User: The target is an ArsR/SmtB family transcription factor from Alphaproteobacteria: MRTPNHLVRELEADARAAADLLRVLANEHRLLVLCALRTGELSVGQLAERVGLSQSALSQHLARLRSDRIVSTRRQGQTIFYGIADPDALSLVEALAGVMQRRREGR
The starting antibody Fv is: VH: EVQLQQSGVELVRAGSSVKMSCKASGYTFTEYVMNWVKQRPGQGLEWIGYNDPQKDTTAYNEKFKGKTTLTVDKSSSTAYMQLRSLTSEDSAVYFCARSGSPDMVGAFGYWGQGTTLTVSS VL: DIQMTQIPSSLSASLGDRVSISCRASQDVSKFLNWYQQKPDGTIKLLIYFASNLQSGVPSRFSGSGSGTDYSLTISNLEQEDIATYFCQQFYRKPRTFGGGTKLEIK

A model of the two together, with the target as the first chain:
């Protein structure tokens, strides 16, 4: 196991990247989008229904997720599907789900 | 049409360096990640690393970190790979490969024709 | 590093056959897996990305499936142009790694 000083230096080198990723995830609707996409691709309409947003409001969140390569698009006919493109974002969402489960159980 | 035109065959002596190129056309160069892949005869494929010209970052497979330098020239839409301290183990075909989309950078959607490097003693 | 194991290493089949190629990852890659075709002249193209998505321009006789550690590429109704070496590749963790390849020949 590394000493605490080595761990701190590694996080400092990654701090900008880590903070940037957390900023993208720090929004209720973007988290709901990623949760919906955990099991597979969904169309914009399917995402809007699950997140409870208009398609125009959802598209702003999708644009942010896409620009940071958190999600990607695939066109099939006239339908655009979104899926998670960043395995680290998937891992963070799964970790967060576990944390929130523990918090619910300790209320 | 997306095209990746790689520089020609290289025949070089052991101990020297070589710099090969990958000229991109048919798309906005800075929107996509450019990967490099090594293939020795009768061997599988090895990922060397990538440049991300949008974010100005580079990542390497640790195996190649001391061997290779990956650069880009945005004005000419050209990616470069330099190999140094050449040995017979470096004799291979080297491919550049662009990501398949701006968003999914780990899928190599378009490939150059490959540059064959032969290292002689 | 995630090791990718392809089986078989070579395969001989007849025109019109259905063949499958197996790819096993040394750990869960959560469908972050692609398939490539290398023709005898050395040219390489992407066939399948994210385990099962068909790349634009690839014939529908190609399909991909799998999850976790186990993935497969299936070619139905084999054609002469399918003579090639096929590679799987994971992008779940760096470094990106490839399977050893499967050479397909037509009898």
């Amino acid at each position: 196991m590394r000493t605490p000083n080595h761990l701190v230096r590694e996080l400092e080198a990654d701090a900008r990247a880590a903070a940037d990723l957390l900023r993208v995830l720090a929004n209720e609707h973007r988290l709901l989008v990623l949760c919906a996409l955990r099991t597979g691709e969904l169309s914009v309409g399917q995402l809007a229904e699950r997140v409870g947003l208009s398609q125009s409001a959802l598209s702003q969140h999708l644009a942010r997720l896409r620009s940071d390569r958190i999600v990607s698009t695939r066109r099939q006919g006239q339908t655009i599907f979104y899926g998670i493109a960043d395995p680290d974002a998937l891992s963070l969402v799964e970790a967060l789900a576990g944390v929130m489960q523990r918090r619910r159980e300790g209320r | 049409e997306v095209q990746l035109q790689q520089s020609g065959v290289e025949l070089v002596r052991a101990g020297s360096s070589v710099k090969m190129s990958c000229k991109a056309s048919g798309y906005t160069f800075t929107e996509y990640v450019m990967n490099w892949v090594k293939q020795r005869p009768g061997q599988g494929l090895e990922w060397i690393g990538y440049n991300d010209p949008q974010k100005d970052t580079t990542a390497y497979n640790e195996k190649f970190k001391g061997k290779t330098t990956l650069t880009v020239d945005k004005s000419s839409s050209t990616a470069y790979m330099q190999l140094r301290s050449l040995t017979s183990e470096d004799s291979a075909v080297y491919f550049c490969a662009r990501s398949g989309s701006p968003d999914m950078v780990g899928a190599f959607g378009y490939w150059g024709q490959g540059t064959t490097l032969t290292v002689s003693s | 590093d995630i090791q990718m194991t392809q089986i078989p290493s070579s395969l001989s089949a007849s025109l019109g056959d259905r063949v499958s190629i197996s790819c096993r990852a040394s750990q869960d890659v959560s469908k972050f897996l692609n398939w490539y075709q290398q023709k005898p002249d050395g040219t390489i193209k992407l066939l399948i990305y994210f385990a099962s998505n068909l790349q634009s321009g690839v014939p529908s006789r190609f399909s991909g499936s799998g999850s976790g550690t186990d993935y497969s590429l299936t070619i139905s109704n084999l054609e002469q142009e399918d003579i090639a070496t096929y590679f799987c590749q994971q992008f779940y963790r760096k470094p990106r790694t490839f399977g050893g390849g499967t050479k397909l020949e037509i009898k």
Where do they meet?

Model: On a patch of helix, strand and loop. Numbering each chain sequentially, heavy-chain D52 and D103 form salt bridges with target R69 and R66 respectively, while light-chain F32 lies against target A85, D86, P87 and L90. All structures and binding outcomes here are computed, not measured.

User: Heavy-chain G100 has no stable contact, and light-chain S30 grazes target L90. Is heavy-chain G100->N/light-chain S30->R an upgrade or a downgrade?

Model: A large predicted upgrade, and it becomes the running best. Light-chain R30 packs against target L90 and forms a salt bridge with E94, though heavy-chain M104 loses target A85. Heavy-chain N100 makes no lasting contact, so the arginine's reach and charge are the likelier cause.

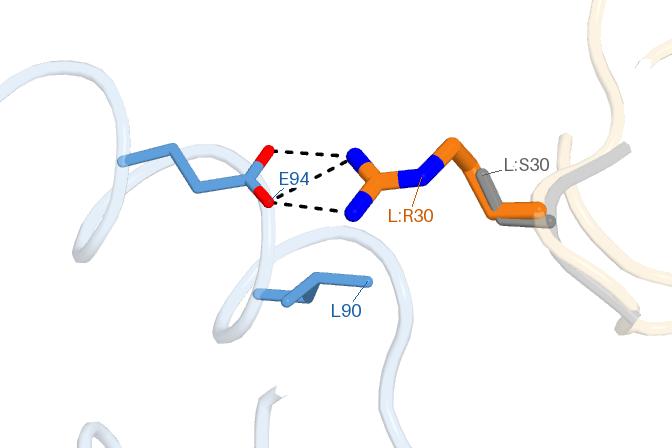
Light-chain S30->R beside target L90 and E94, with the old side chain gray, the new one orange and target residues blue. Each close-up shows one of several predicted models, with close polar atoms joined by dashes; the discussion ignores those that don't recur across predictions.

User: Heavy-chain P102 hydrogen-bonds through its backbone to target R69, and heavy-chain M104 rests on target S72. How would P102->R/M104->N change the interaction?

Model: It is predicted to strengthen it, so both substitutions carry forward. Heavy-chain R102 keeps the backbone bond but brings positive charge near target R66, and heavy-chain N104 only brushes target S72. These contacts don't explain the gain.

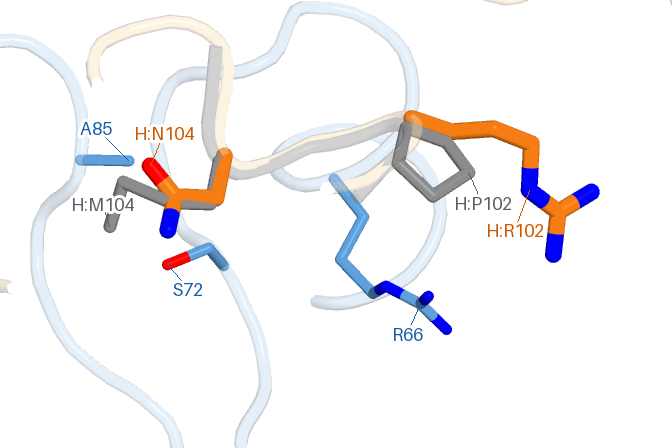
Heavy-chain P102->R/M104->N with target R66, S72 and A85.

User: Light-chain Y92 sits against target P87. Any binding penalty from heavy-chain N104->G/light-chain Y92->F, which also removes that brush with target S72?

Model: Yes, a large predicted penalty, and the running best stands. The mutant has no reliable pose to read contacts from. Glycine may loosen the heavy-chain loop, but the lost tyrosine hydroxyl could also matter.

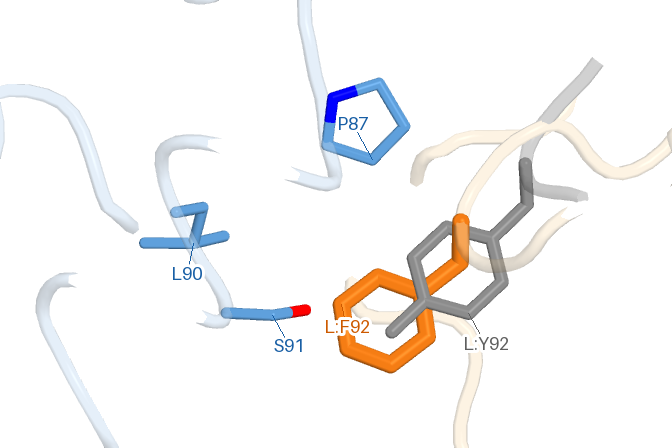
Light-chain Y92->F with target P87, L90 and S91.

User: Heavy-chain Q54 hydrogen-bonds to target R69, and heavy-chain D103 pairs with target R66 and touches S72. Is Q54->F/D103->V an upgrade or a downgrade?

Model: A steep downgrade in the prediction, so it is dropped. Heavy-chain F54 hardly reaches target R69, while heavy-chain V103 lies against target R69 and S72. Losing a hydrogen bond and a salt bridge probably leaves the two arginines short of polar partners.

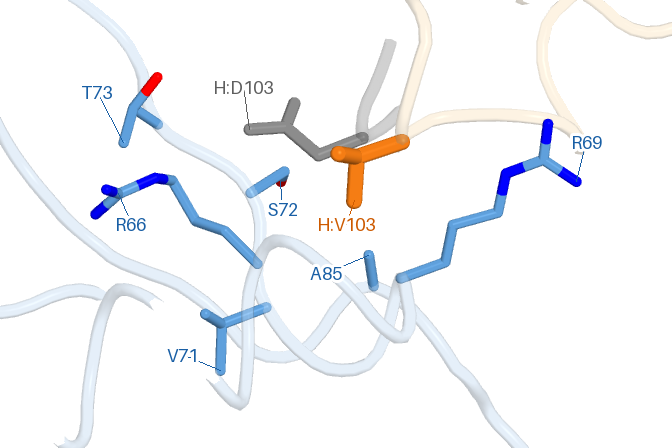
Heavy-chain D103->V with target R66, R69 and S72.

User: Heavy-chain V105 packs against target R69. Light-chain N53 hydrogen-bonds to target E41 and R74, also leaning on the latter. What would heavy-chain V105->P/light-chain N53->R do?

Model: It would greatly weaken predicted binding, and neither substitution stays. Heavy-chain P105 still meets target R69, and heavy-chain D103 gains a bond to the target T73 backbone. Light-chain R53 forms a salt bridge with target E41 but lies close to R74. Repulsion there, or proline constraining the loop, may outweigh the gains.

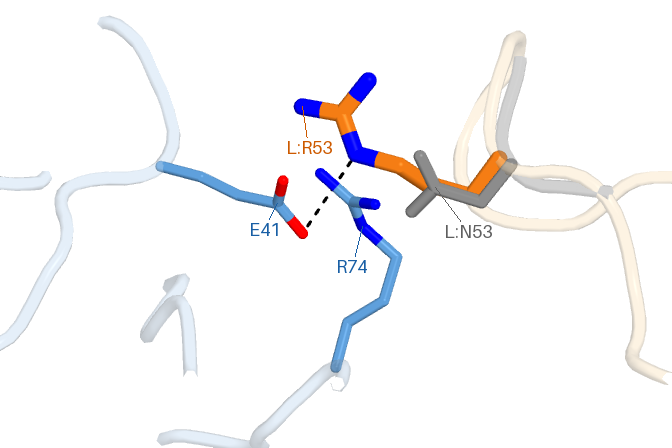
Light-chain N53->R with target E41 and R74.

User: Light-chain F32 covers target A85, D86, P87 and L90, and light-chain framework residue Y49 touches target R74. Any penalty from F32->Y/Y49->W?

Model: Yes, a predicted penalty, leaving the running best unchanged. Light-chain Y32 hydrogen-bonds to the target I84 backbone but loses D86, while light-chain W49 still touches target R74. The hydroxyl may displace the ring from a good fit, or the tryptophan may be too bulky.

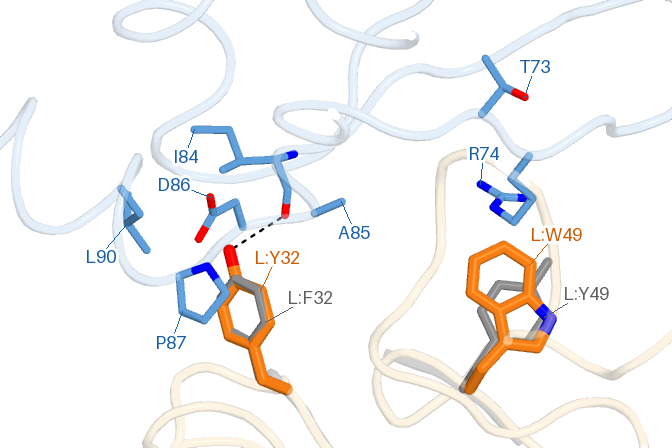
Light-chain F32->Y/Y49->W with target R74, I84, A85, D86, P87 and L90.

User: Is heavy-chain D103->H/V105->Y an upgrade or a downgrade? The aspartate pairs with target R66, and the valine rests on target R69.

Model: A large computed downgrade, also set aside. Heavy-chain H103 packs against target R66 and S72 and bonds to the R66 backbone, while heavy-chain Y105 stays on target R69. As with valine at heavy-chain 103, the salt bridge disappears, suggesting that the negative charge matters, though neither mutant isolates it.

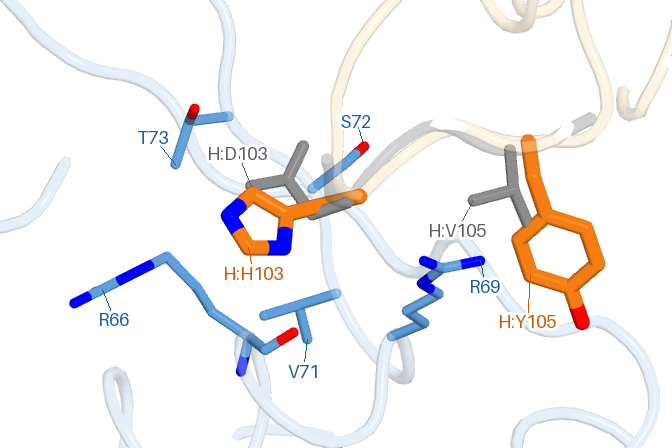
Heavy-chain D103->H/V105->Y with target R66, R69 and S72.

User: Light-chain R30 engages target L90 and E94, and light-chain N53 bonds to target E41 and R74. How would R30->E/N53->G change the interaction?

Model: It is expected to weaken it sharply, so the running best holds. No dependable pose emerges. Glutamate would presumably repel target E94, and glycine has no side chain to make the asparagine's bonds.

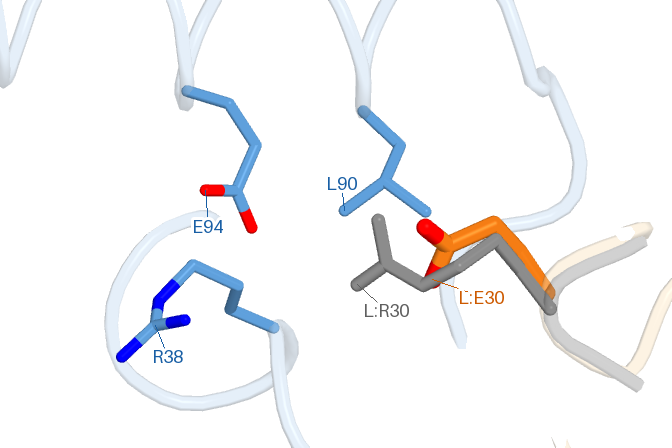
Light-chain R30->E with target R38, L90 and E94.

User: Heavy-chain R102 sits near target R66 and bonds through its backbone to R69, while light-chain N53 links target E41 and R74. Any penalty from heavy-chain R102->P/light-chain N53->Q?

Model: Yes, the modelled binding falls, and the mutant is not kept. Heavy-chain P102 retains the backbone bond, and light-chain Q53 holds target R74 but loses E41. Glutamine may be too long to serve both, or restoring proline may undo an earlier gain.

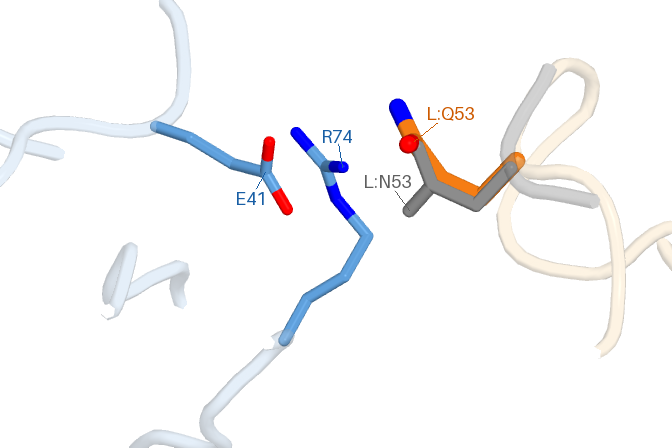
Light-chain N53->Q with target E41 and R74.

User: Is heavy-chain R102->K/light-chain F32->D an upgrade or a downgrade? They replace the residue bonded to target R69 and the ring over target A85 through P87 and L90.

Model: A major predicted downgrade with no trustworthy pose, so both are discarded. Lysine preserves the charge, making aspartate the likelier culprit: it puts an acid on a mostly nonpolar patch beside target D86.

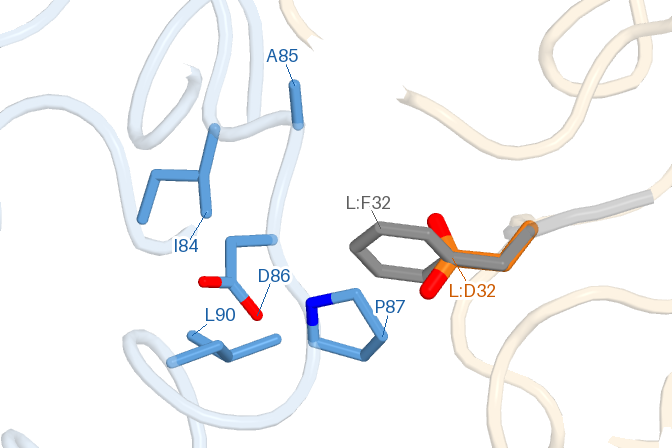
Light-chain F32->D laid onto the earlier design's pose, with target I84, A85, D86, P87 and L90.

User: Heavy-chain E31 bonds through its backbone to target R69, and light-chain Y92 packs against target P87. How would heavy-chain E31->G/light-chain Y92->N change things?

Model: It would strengthen predicted binding, making this the running best. Heavy-chain G31 keeps the backbone bond, and light-chain N92 only skims target P87. Light-chain R30 gains hydrogen bonds to target S91 and the P87 backbone, and heavy-chain D103 gains one to the target T73 backbone. Meanwhile heavy-chain Q54 releases target R69, and light-chain R93 releases target D88 and S91. Smaller side chains may let the neighbours settle better, but neither substitution can be credited alone.

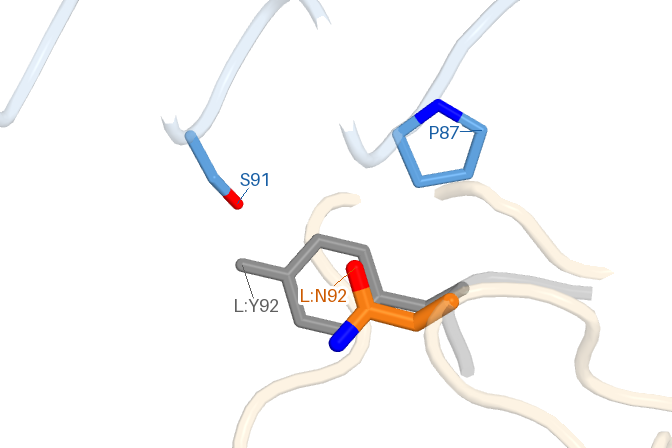
Light-chain Y92->N with target P87 and S91.

User: Heavy-chain N100 lacks a stable contact, while light-chain R30 now reaches target P87, L90, S91 and E94. Any penalty from heavy-chain N100->L/light-chain R30->S?

Model: Yes, a severe one in the prediction, and the running best stays. The pose becomes uncertain. Serine is probably too short to replace the arginine's contacts, although leucine could also disturb the heavy-chain loop.

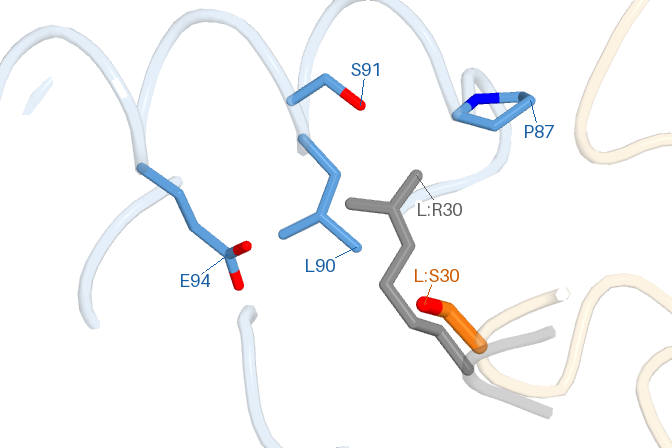
Light-chain R30->S with target P87, L90, S91 and E94.

User: Heavy-chain V33 grazes target R69, and light-chain F32 spans target I84 through P87 plus L90. Is heavy-chain V33->Y/light-chain F32->M an upgrade or a downgrade?

Model: A large predicted downgrade, not carried forward, and no convincing pose results. Methionine is nonpolar but may lack the flat face this patch suits, or tyrosine may crowd target R69.

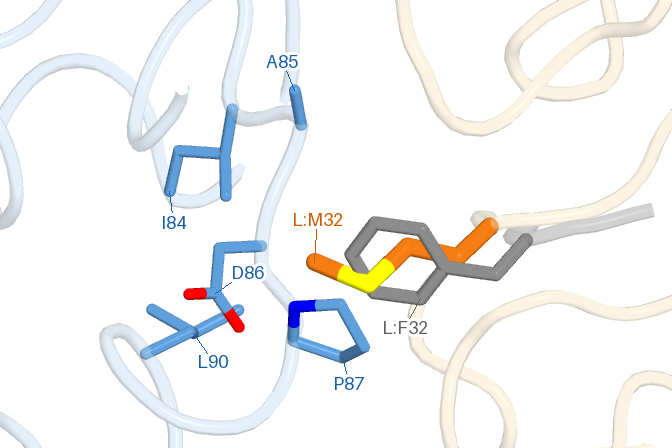
Light-chain F32->M with target I84, A85, D86, P87 and L90.

User: Light-chain R30 and F32 together cover target I84 through P87, L90, S91 and E94. How would R30->T/F32->Y change the interaction?

Model: It is predicted to weaken it greatly, so the running best remains. The placement is unreliable here too. Threonine cannot form the salt bridge with target E94, which likely adds to any cost of the tyrosine.

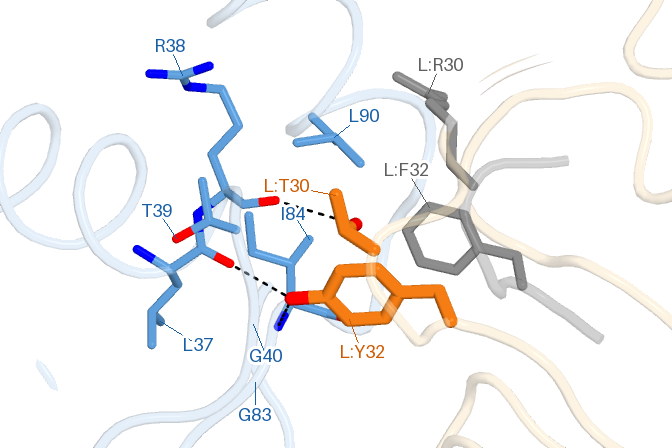
Light-chain R30->T/F32->Y with target L37, R38, I84 and L90.

User: Light-chain F32 lies on that same patch around target P87, and light-chain Y49 just reaches target R74. Any penalty from F32->R/Y49->W?

Model: Yes, a predicted penalty, and it is not adopted. The pose shifts: light-chain R32 bonds to the backbones of target L37, R38 and I84, keeping L90 but leaving A85 through P87. Light-chain W49 packs against target R74. Heavy-chain V33 and Q54 engage target R69, and heavy-chain K55 moves from near R69 to bond with the target D68 backbone. However, heavy-chain D103 and light-chain R30 lose their bonds to the target T73 and P87 backbones. The new bonds apparently don't repay these losses, though tryptophan may share the blame.

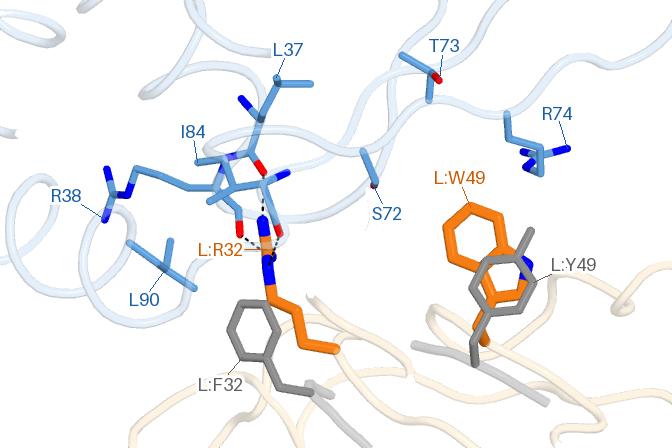
Light-chain F32->R/Y49->W with target L37, R38, R74, I84 and L90.

User: Which design is best overall, and what does this target want?

Model: The best carries heavy-chain E31->G/G100->N/P102->R/M104->N and light-chain S30->R/Y92->N. It is predicted to bind far better than the start, with a confidently modelled interface: VH: EVQLQQSGVELVRAGSSVKMSCKASGYTFTGYVMNWVKQRPGQGLEWIGYNDPQKDTTAYNEKFKGKTTLTVDKSSSTAYMQLRSLTSEDSAVYFCARSNSRDNVGAFGYWGQGTTLTVSS VL: DIQMTQIPSSLSASLGDRVSISCRASQDVRKFLNWYQQKPDGTIKLLIYFASNLQSGVPSRFSGSGSGTDYSLTISNLEQEDIATYFCQQFNRKPRTFGGGTKLEIK

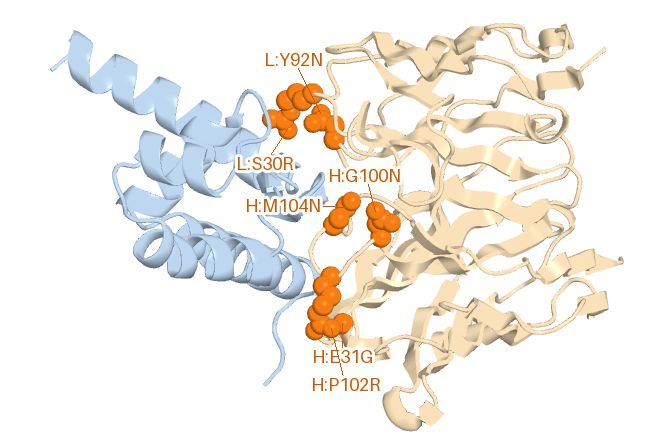
The whole final complex, with the target pale blue, the binder pale orange and side chains that differ from the start as orange spheres.

Since the substitutions come in pairs, preferences at single positions are inferences. The predictions favor arginine at light-chain 30, reaching across target L90 to S91 and E94, and phenylalanine at light-chain 32, covering target I84 through P87 alongside light-chain F50 and F91. They favor a compact amide at light-chain 53, between the opposite charges of target E41 and R74.

On the heavy chain, they favor aspartate at 103 for target R66. Target R69 is held by heavy-chain D52, which is never varied, along with V105 and the backbones at 31 and 102.

The predictions argue against short or acidic residues at light-chain 30, replacing light-chain F32 or N53, tryptophan at light-chain 49, and removing the charge at heavy-chain 103. An added hydrogen bond or salt bridge does not guarantee better predicted binding when existing contacts are given up for it.